# A nanobody against a WYL domain-containing protein

Let's begin with a phenylalanine. It sits in a loop rich in glycine and serine, a large aromatic ring among very small neighbours, on our target: a WYL domain-containing protein from Streptosporangiaceae.

The target sequence, possibly a single domain: MPIRTAIAERHRLEFSYKGLPRTVTPWALGITKDGVWRVRAAQVGGFSSSGRAGDDLPKLFDVAGMSGLVLLPEHFEVPLQYRQDDSAFVRLDIQL

Our starting nanobody: QVQLVESGGGVVQAGGSLRLSCAASGSTSRIIASAWYRQAPGNVRRLVAAISKDGSYKNYEDSVRGRFTISRDNAENTVSLQMNSLKPEDTAIYYCNVYYRNVVLGRWAESWGQGTQVTVSS

Modelled complex:
């Protein structure tokens, strides 16, 4: 529920993922071709598993791997280079 | 609120080693993750290594993998960075960082140390 609201209303979302805190701007929620629910999101805070500081490239997060989801009051603007219908998803539930 | 104090910086010859230490005080039981960042002159602050609360997850920047080791001591509320095989490009101000739960705001908060200088001479 918080994920869908965050995309619909363009809120930041925070959660724990792989034991690390994440703050993201979520772009799309859906099912990828392996049948798993995923969120495409740009990480704007917390720690990255990539080891590259300041890399804002959007990533796919496994919804089942998220814990402690919190809808933040901050909004975000749709990124200038955002494209709808992310081809990673075979079934989109909601997108920006 | 969490306060952080770094120590262990200094001048060292290339190929040498240093151990940085970060002591946390205050609401330390609410810390969920700790990290070291560094900032070289004219550059942005970049992640060097991160460690989760229970130590089960560690992450390193590619350029330090195999040379640096992050560790934590929960009894002392400290996070350390063992830096081996140091190179001149490792010269930077190193900052300790933690994420903790701010119970008043109901969200993550960060604390940063003041930084400790590491200088690697050739």
């Amino acid at each position: 529920m918080p994920i869908r609201t965050a995309i619909a209303e363009r809120h930041r979302l925070e959660f724990s993922y792989k034991g690390l805190p994440r703050t993201v701007t979520p772009w799309a929620l859906g099912i990828t071709k392996d049948g798993v629910w995923r969120v495409r999101a740009a990480q704007v805070g917390g720690f990255s598993s990539s080891g590259r500081a300041g890399d804002d490239l959007p990533k796919l997060f496994d919804v089942a791997g998220m814990s402690g989801l919190v809808l933040l009051p901050e909004h975000f603007e749709v990124p200038l280079q955002y494209r709808q219908d992310d081809s990673a998803f075979v079934r989109l539930d909601i997108q920006l | 609120q969490v306060q952080l104090v770094e120590s262990g910086g200094g001048v060292v010859q290339a190929g040498g080693s240093l151990r940085l230490s970060c002591a946390a005080s205050g609401s330390t039981s609410r810390i969920i993750a700790s990290a070291w960042y560094r900032q070289a002159p004219g550059n942005v602050r970049r992640l060097v290594a991160a460690i989760s609360k229970d130590g089960s997850y560690k992450n390193y920047e590619d350029s330090v993998r195999g040379r640096f080791t992050i560790s934590r001591d929960n009894a002392e509320n400290t996070v350390s960075l063992q830096m081996n095989s140091l190179k001149p490009e490792d010269t930077a101000i190193y900052y300790c960082n933690v994420y903790y739960r701010n119970v008043v705001l109901g969200r993550w908060a960060e604390s940063w140390g003041q930084g400790t200088q590491v200088t690697v001479s050739s």

Numbering runs sequentially along each chain, with no antibody scheme. Every structure and outcome here is a computer model's judgement, and none has been measured.

That phenylalanine is the target's F47, and the binder's A33, A35, Y37, L47, A50 and Y99 gather around it. Nearby lie the target's strand residues L20 and P21, while the binder's CDR3 reaches the acidic E14 and E74. Each round alters the best design so far, which we'll call the parent.

## Round 1: A50V and N102S

The binder's A50, in CDR2, rests against target F47, while N102, in CDR3, has no stable partner. The pair of substitutions comes out ahead in the prediction and gives us a new parent.

V50 still meets F47, and S102 stays free. Elsewhere, binder R101 gains a hydrogen bond to the backbone of target G68, though N59 and W108 each give one up. Valine may fill the space beside the ring better, but neither change is tested alone.

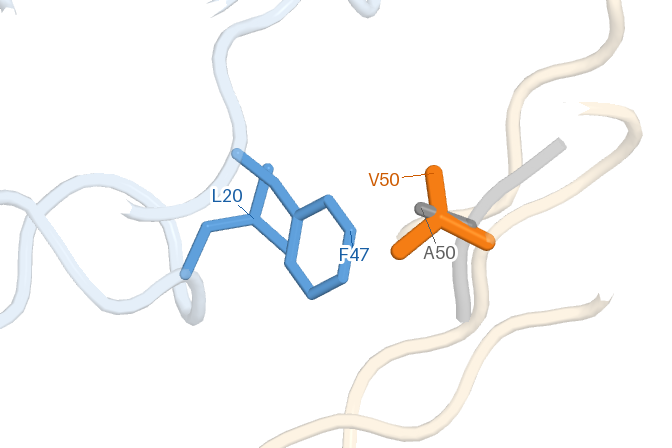
A50V beside target L20 and F47, with the old side chain gray, the new one orange and target residues blue. The close-ups each come from a single predicted structure, whose polar contacts are dashed; the text goes by what most predictions agree on, which may be fewer bonds.

## Round 2: N59R

N59, in the binder's CDR2, hydrogen-bonds to the backbone of target S49. With arginine there, the prediction puts the design behind.

The bond is gone, and R59 only grazes target G51. A short, neutral amide probably suits this backbone better than a long, charged chain.

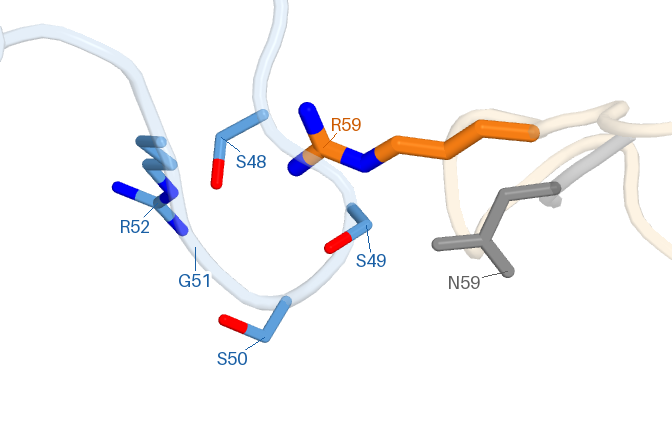
N59R near the target loop from S48 to R52.

## Round 3: R107K

Over in CDR3, R107 lies against target L72 and forms a salt bridge with E74. Lysine keeps the charge, yet comes out far behind in the prediction.

K107 retains both interactions, so the local contacts don't explain the drop. Farther off, binder I32 loses target G19, and R101 loses its bond to G68.

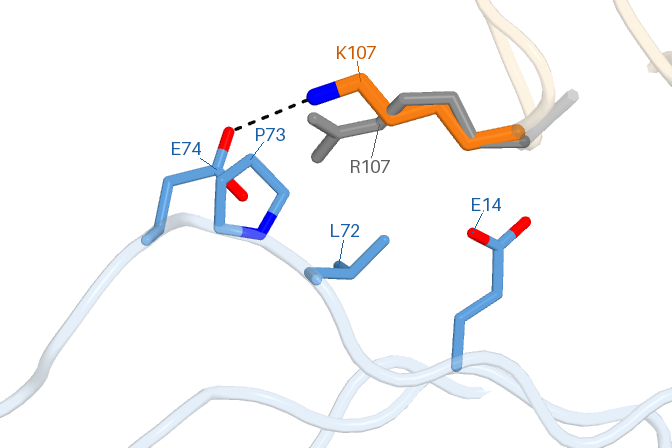
R107K with target E14, L72, P73 and E74.

## Round 4: Y57F and R107H

The binder's Y57, in CDR2, covers target L20 and S49 and hydrogen-bonds to the S49 backbone. It loses its hydroxyl here, while R107, the partner of target L72 and E74, becomes histidine. This design falls far behind in the prediction.

The model cannot place the binder with confidence, and we cannot divide the blame between the substitutions.

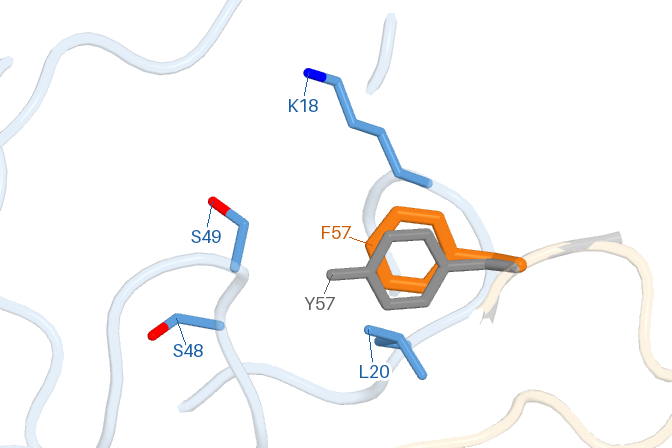
Y57F with target K18, L20, S48 and S49.

## Round 5: R107Y

Now tyrosine alone replaces the arginine that meets target L72 and E74. The predicted result is far behind the parent.

No reliable binding arrangement emerges. A rigid, neutral ring is presumably a poor stand-in for arginine's flexible stem and charged tip.

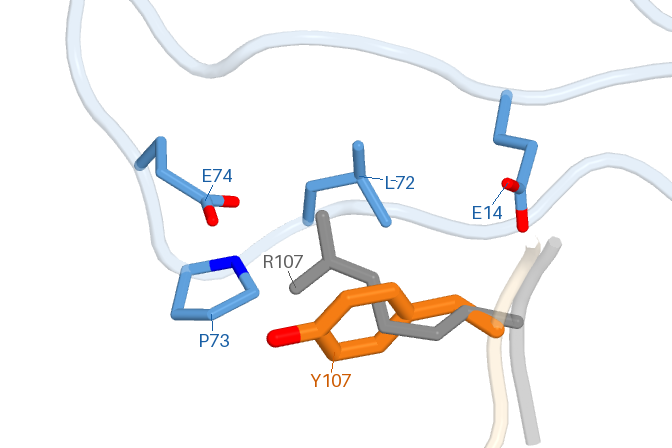
R107Y with target E14, L72, P73 and E74.

## Round 6: N59D and N97A

We make N59, bonded to the backbone of target S49, acidic, and shorten N97, a CDR3 residue that just brushes target F47. Together they come out behind in the prediction.

Neither new residue holds a contact. Binder A33 and A35 lose F47, while Y37, L47 and V50 pick up other parts of the target. Aspartate lacks asparagine's hydrogen-bond donor, which may contribute.

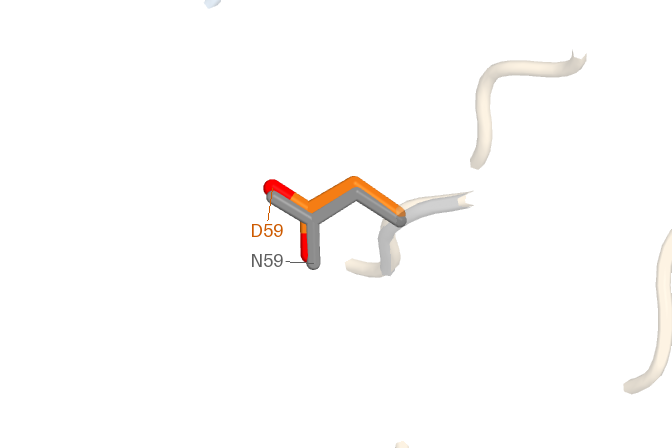
N59D, with the old binder laid onto the new pose and no target residue close enough to draw.

## Round 7: R107L

Leucine takes over from R107, beside target L72 and E74. In the prediction, it lands far behind.

The binder has no convincing position. Leucine could in principle pack against L72, but hydrophobicity alone seems insufficient here.

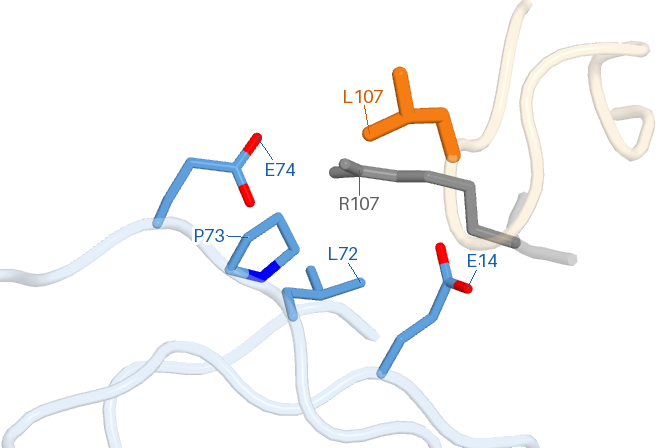
R107L with target E14, L72, P73 and E74.

## Round 8: N97H and R101H

Both N97, at the fringe of target F47, and R101 become histidine. R101, also in CDR3, forms a salt bridge with target E14 and bonds to the G68 backbone. The prediction leaves this pair far behind.

H97 does pack against F47, but H101 holds nothing steadily. Losing arginine's reach and charge is a plausible cause, though H97 may share responsibility.

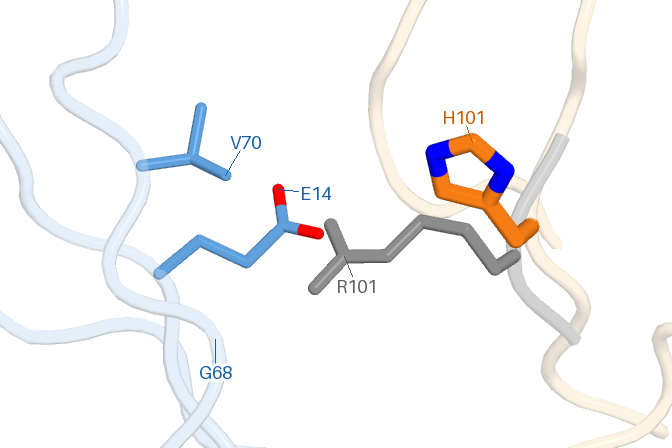
R101H with target E14, G68 and V70.

## Round 9: Y57F and R107I

We again remove the hydroxyl from Y57, over target L20 and S49, and this time put isoleucine at R107, next to target L72 and E74. The design comes out behind in the prediction.

F57 keeps its packing without the hydrogen bond, I107 turns to target V70, and binder R101 loses its salt bridge. The setback is smaller than with lysine at 107, so charge cannot be the whole story there.

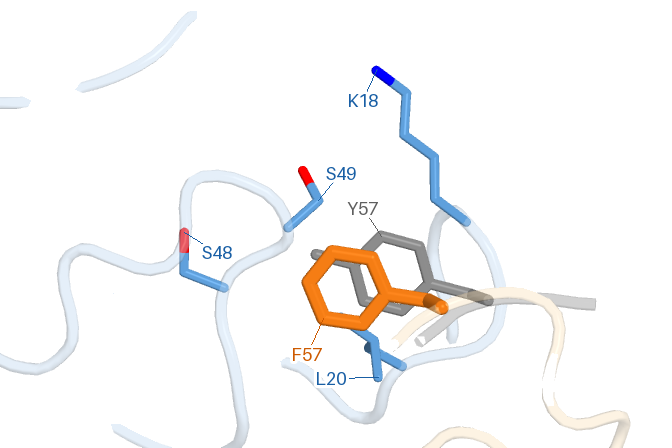
Y57F with target K18, L20, S48 and S49.

## Round 10: I32L and S52Q

I32, in the binder's CDR1, lies across target G19, L20 and P21, and S52, in CDR2, skims G19. The substituted design finishes far behind in the prediction.

Its placement is uncertain. Altered branching at 32 or extra bulk at 52 could each disturb a close fit.

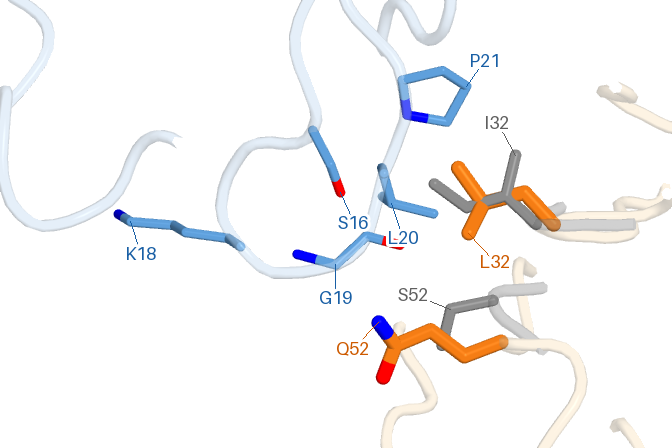
I32L and S52Q along target S16, K18, G19, L20 and P21.

## Round 11: W108M

The binder's W108, in CDR3, packs against target E14, F15, S16 and P21, and its backbone hydrogen-bonds to E14. Methionine comes out ahead in the prediction, so this becomes the parent.

M108 keeps the backbone bond and all that packing except S16. Binder R101 trades its E14 salt bridge for a hydrogen bond to S16, and I32 leaves target G19. A slimmer, flexible side chain may settle more easily along this strand.

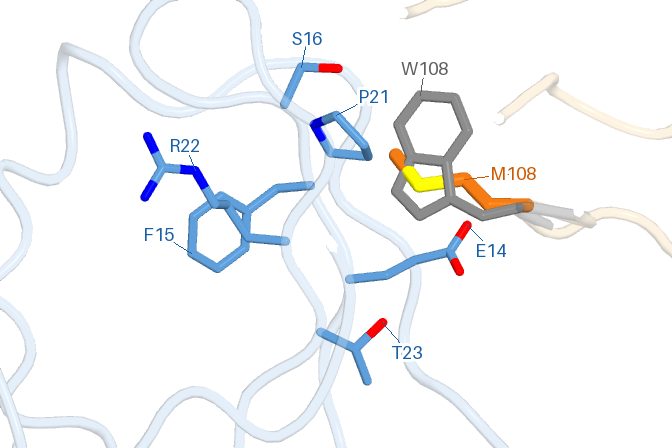
W108M against target E14, F15, S16, P21, R22 and T23.

## Round 12: S29G and E110Q

Neither the binder's S29, in CDR1, nor E110, in CDR3, touches the target steadily. The prediction places the double substitution ahead, and we carry both forward.

G29 and Q110 have no stable partners either, so contacts offer no explanation. Loop flexibility or the removal of a negative charge might matter.

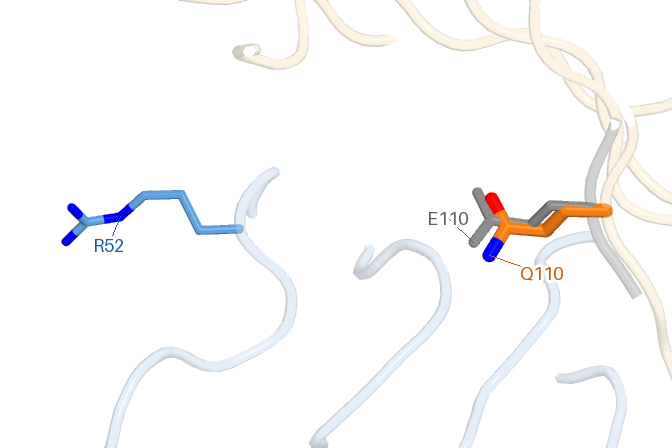
E110Q with target R52.

## Round 13: Y99V and R107Y

Y99, in the binder's CDR3, packs against target P21, G46 and F47 and hydrogen-bonds to the G46 backbone. We shrink it to valine and replace R107, at target L72 and E74, with tyrosine. The pair comes out far behind in the prediction.

The model finds no dependable pose. R107Y did that alone earlier, so we learn little about valine.

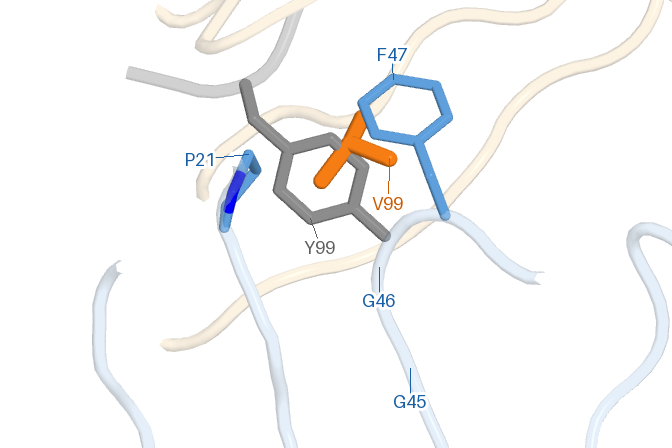
Y99V with target P21, G45, G46 and F47.

## Round 14: Y57H and Y99Q

Two binder tyrosines change together: Y57, on target L20 and S49, and Y99, on P21, G46 and F47. This variant trails far behind in the prediction.

H57 moves to target K18 and G19, bonding to the K18 backbone. Q99 keeps P21 and F47 but loses G46. Both original backbone bonds vanish, and the new one apparently cannot compensate.

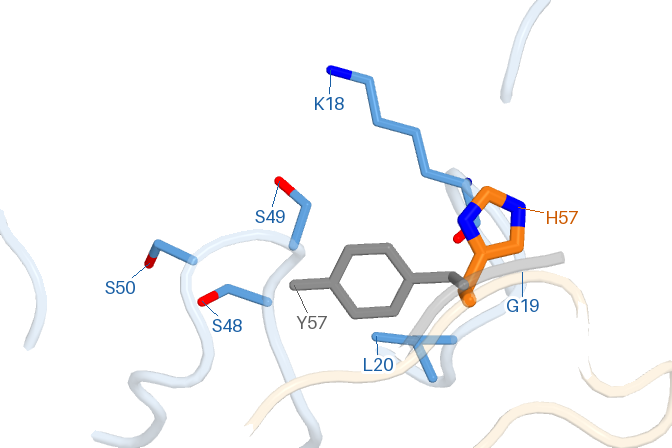
Y57H with target K18, G19, L20 and S48 to S50.

## Round 15: Y99L

Here only Y99 changes, giving up the ring and hydroxyl that meet target P21, G46 and F47. Leucine comes out far behind in the prediction.

No trustworthy pose remains. This isolates the position, and suggests that tyrosine's shape, its hydrogen bond or both are important.

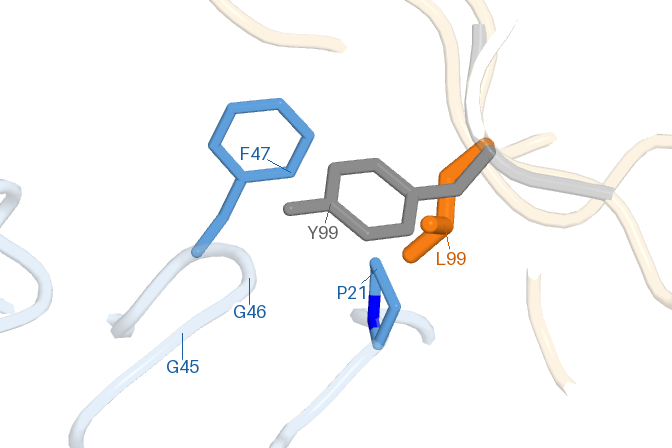
Y99L, laid onto the parent's pose, with target P21, G45, G46 and F47.

## Round 16: V50D and Y99H

Binder V50, against target F47, becomes acidic, and Y99, spanning target P21, G46 and F47, becomes histidine. The prediction sets the result far behind.

The binder shifts. D50 meets target L20, H99 keeps only P21, and binder A33 and A35 lose F47. Burying a charge beside that ring is probably costly, although histidine may hurt too.

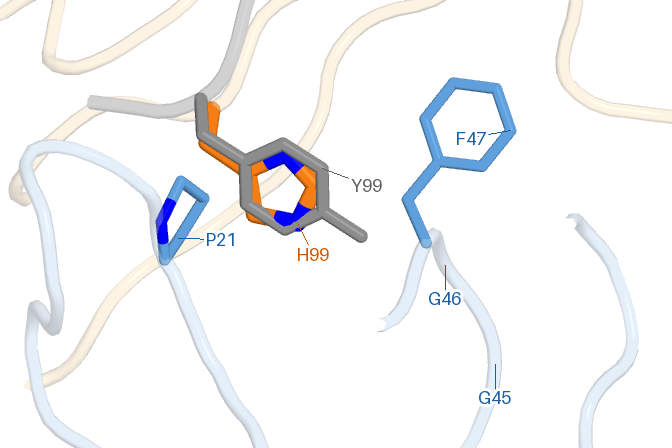
Y99H with target P21, G45, G46 and F47.

## Round 17: A35S and N97I

The binder's A35, in CDR1, packs against target F47, which N97 only brushes. With serine and isoleucine in their places, the design is far behind in the prediction.

The model cannot settle on an arrangement. Added polarity at 35 or branching at 97 might spoil the pocket around the ring.

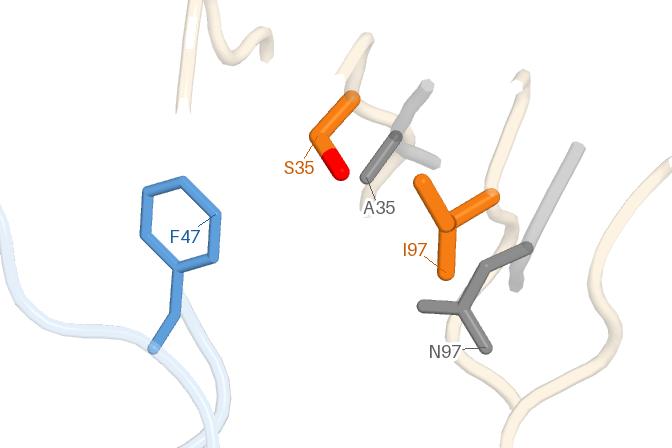
A35S and N97I around target F47.

## Round 18: N59D and N97R

Aspartate again replaces N59, the partner of target S49's backbone, while N97, at the edge of target F47, becomes arginine. These come out far behind in the prediction.

There is no clear pose to inspect. N59D cost less alongside N97A, hinting that arginine fits poorly at 97, though the parent has changed since then.

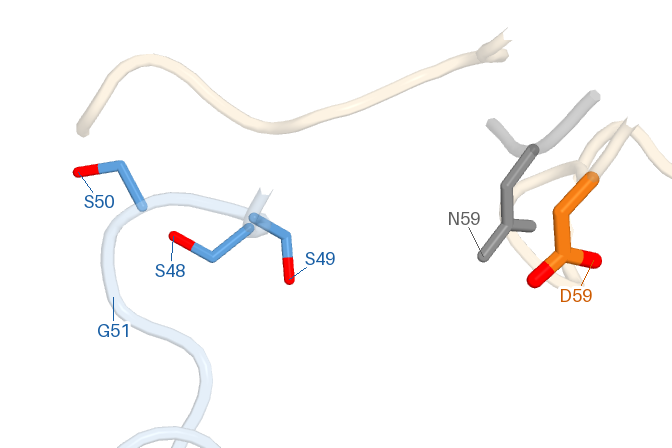
N59D with target S48, S49, S50 and G51.

## Round 19: Y57W and Y99T

We enlarge Y57, over target L20 and S49, and shrink Y99, which meets target P21, G46 and F47. The prediction has this design behind the parent.

W57 keeps its packing, T99 reaches only P21, and both backbone bonds disappear. The contacts don't tell us why this costs less than the other changes at 99.

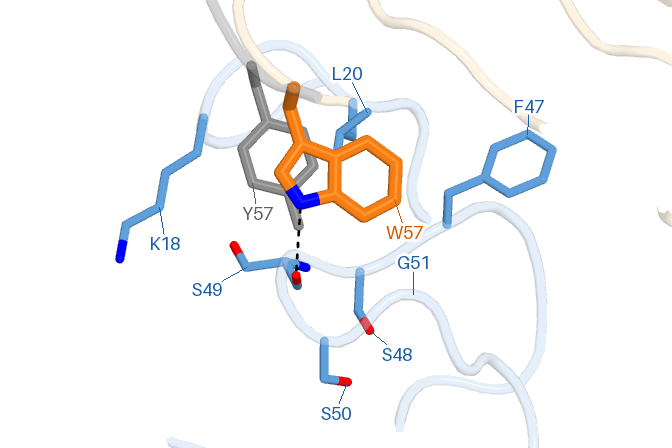
Y57W with target K18, L20 and the loop from F47 to G51.

## What this target wants

The best design comes from round 12 and carries S29G, A50V, N102S, W108M and E110Q. It comes out far ahead of the start in the prediction, with moderate confidence in its modelled interface.

Its sequence: QVQLVESGGGVVQAGGSLRLSCAASGSTGRIIASAWYRQAPGNVRRLVAVISKDGSYKNYEDSVRGRFTISRDNAENTVSLQMNSLKPEDTAIYYCNVYYRSVVLGRMAQSWGQGTQVTVSS

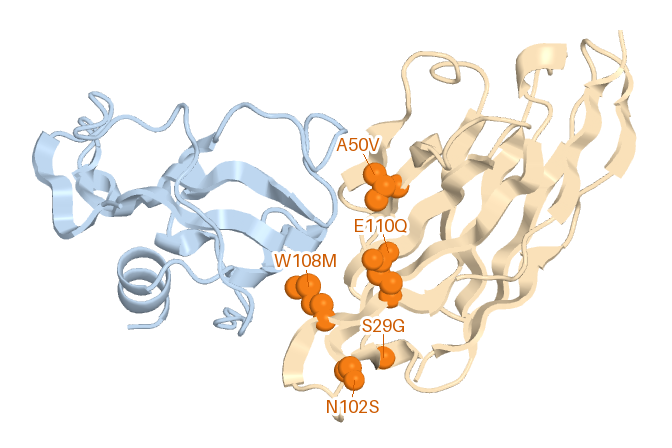
The final complex, target pale blue and binder pale orange, with side chains that differ from the start as orange spheres.

The predictions favor a largely nonpolar pocket for target F47, built from binder A33, A35, Y37, L47 and V50, with I32 on target P21. Around it, they favor side chains that hydrogen-bond to the target's loop backbone: Y99 to G46, and Y57 and N59 to S49.

In CDR3, they prefer methionine to tryptophan at 108, along target E14, F15 and P21. They also favor keeping R101, which reaches target S16 and G68, and R107, which meets L72 and E74.

The changes to avoid, by these predictions, are replacing Y99, charging position 59 and exchanging R107, even for lysine. Polar or bulky additions around the F47 pocket also look risky, though that evidence comes from paired substitutions.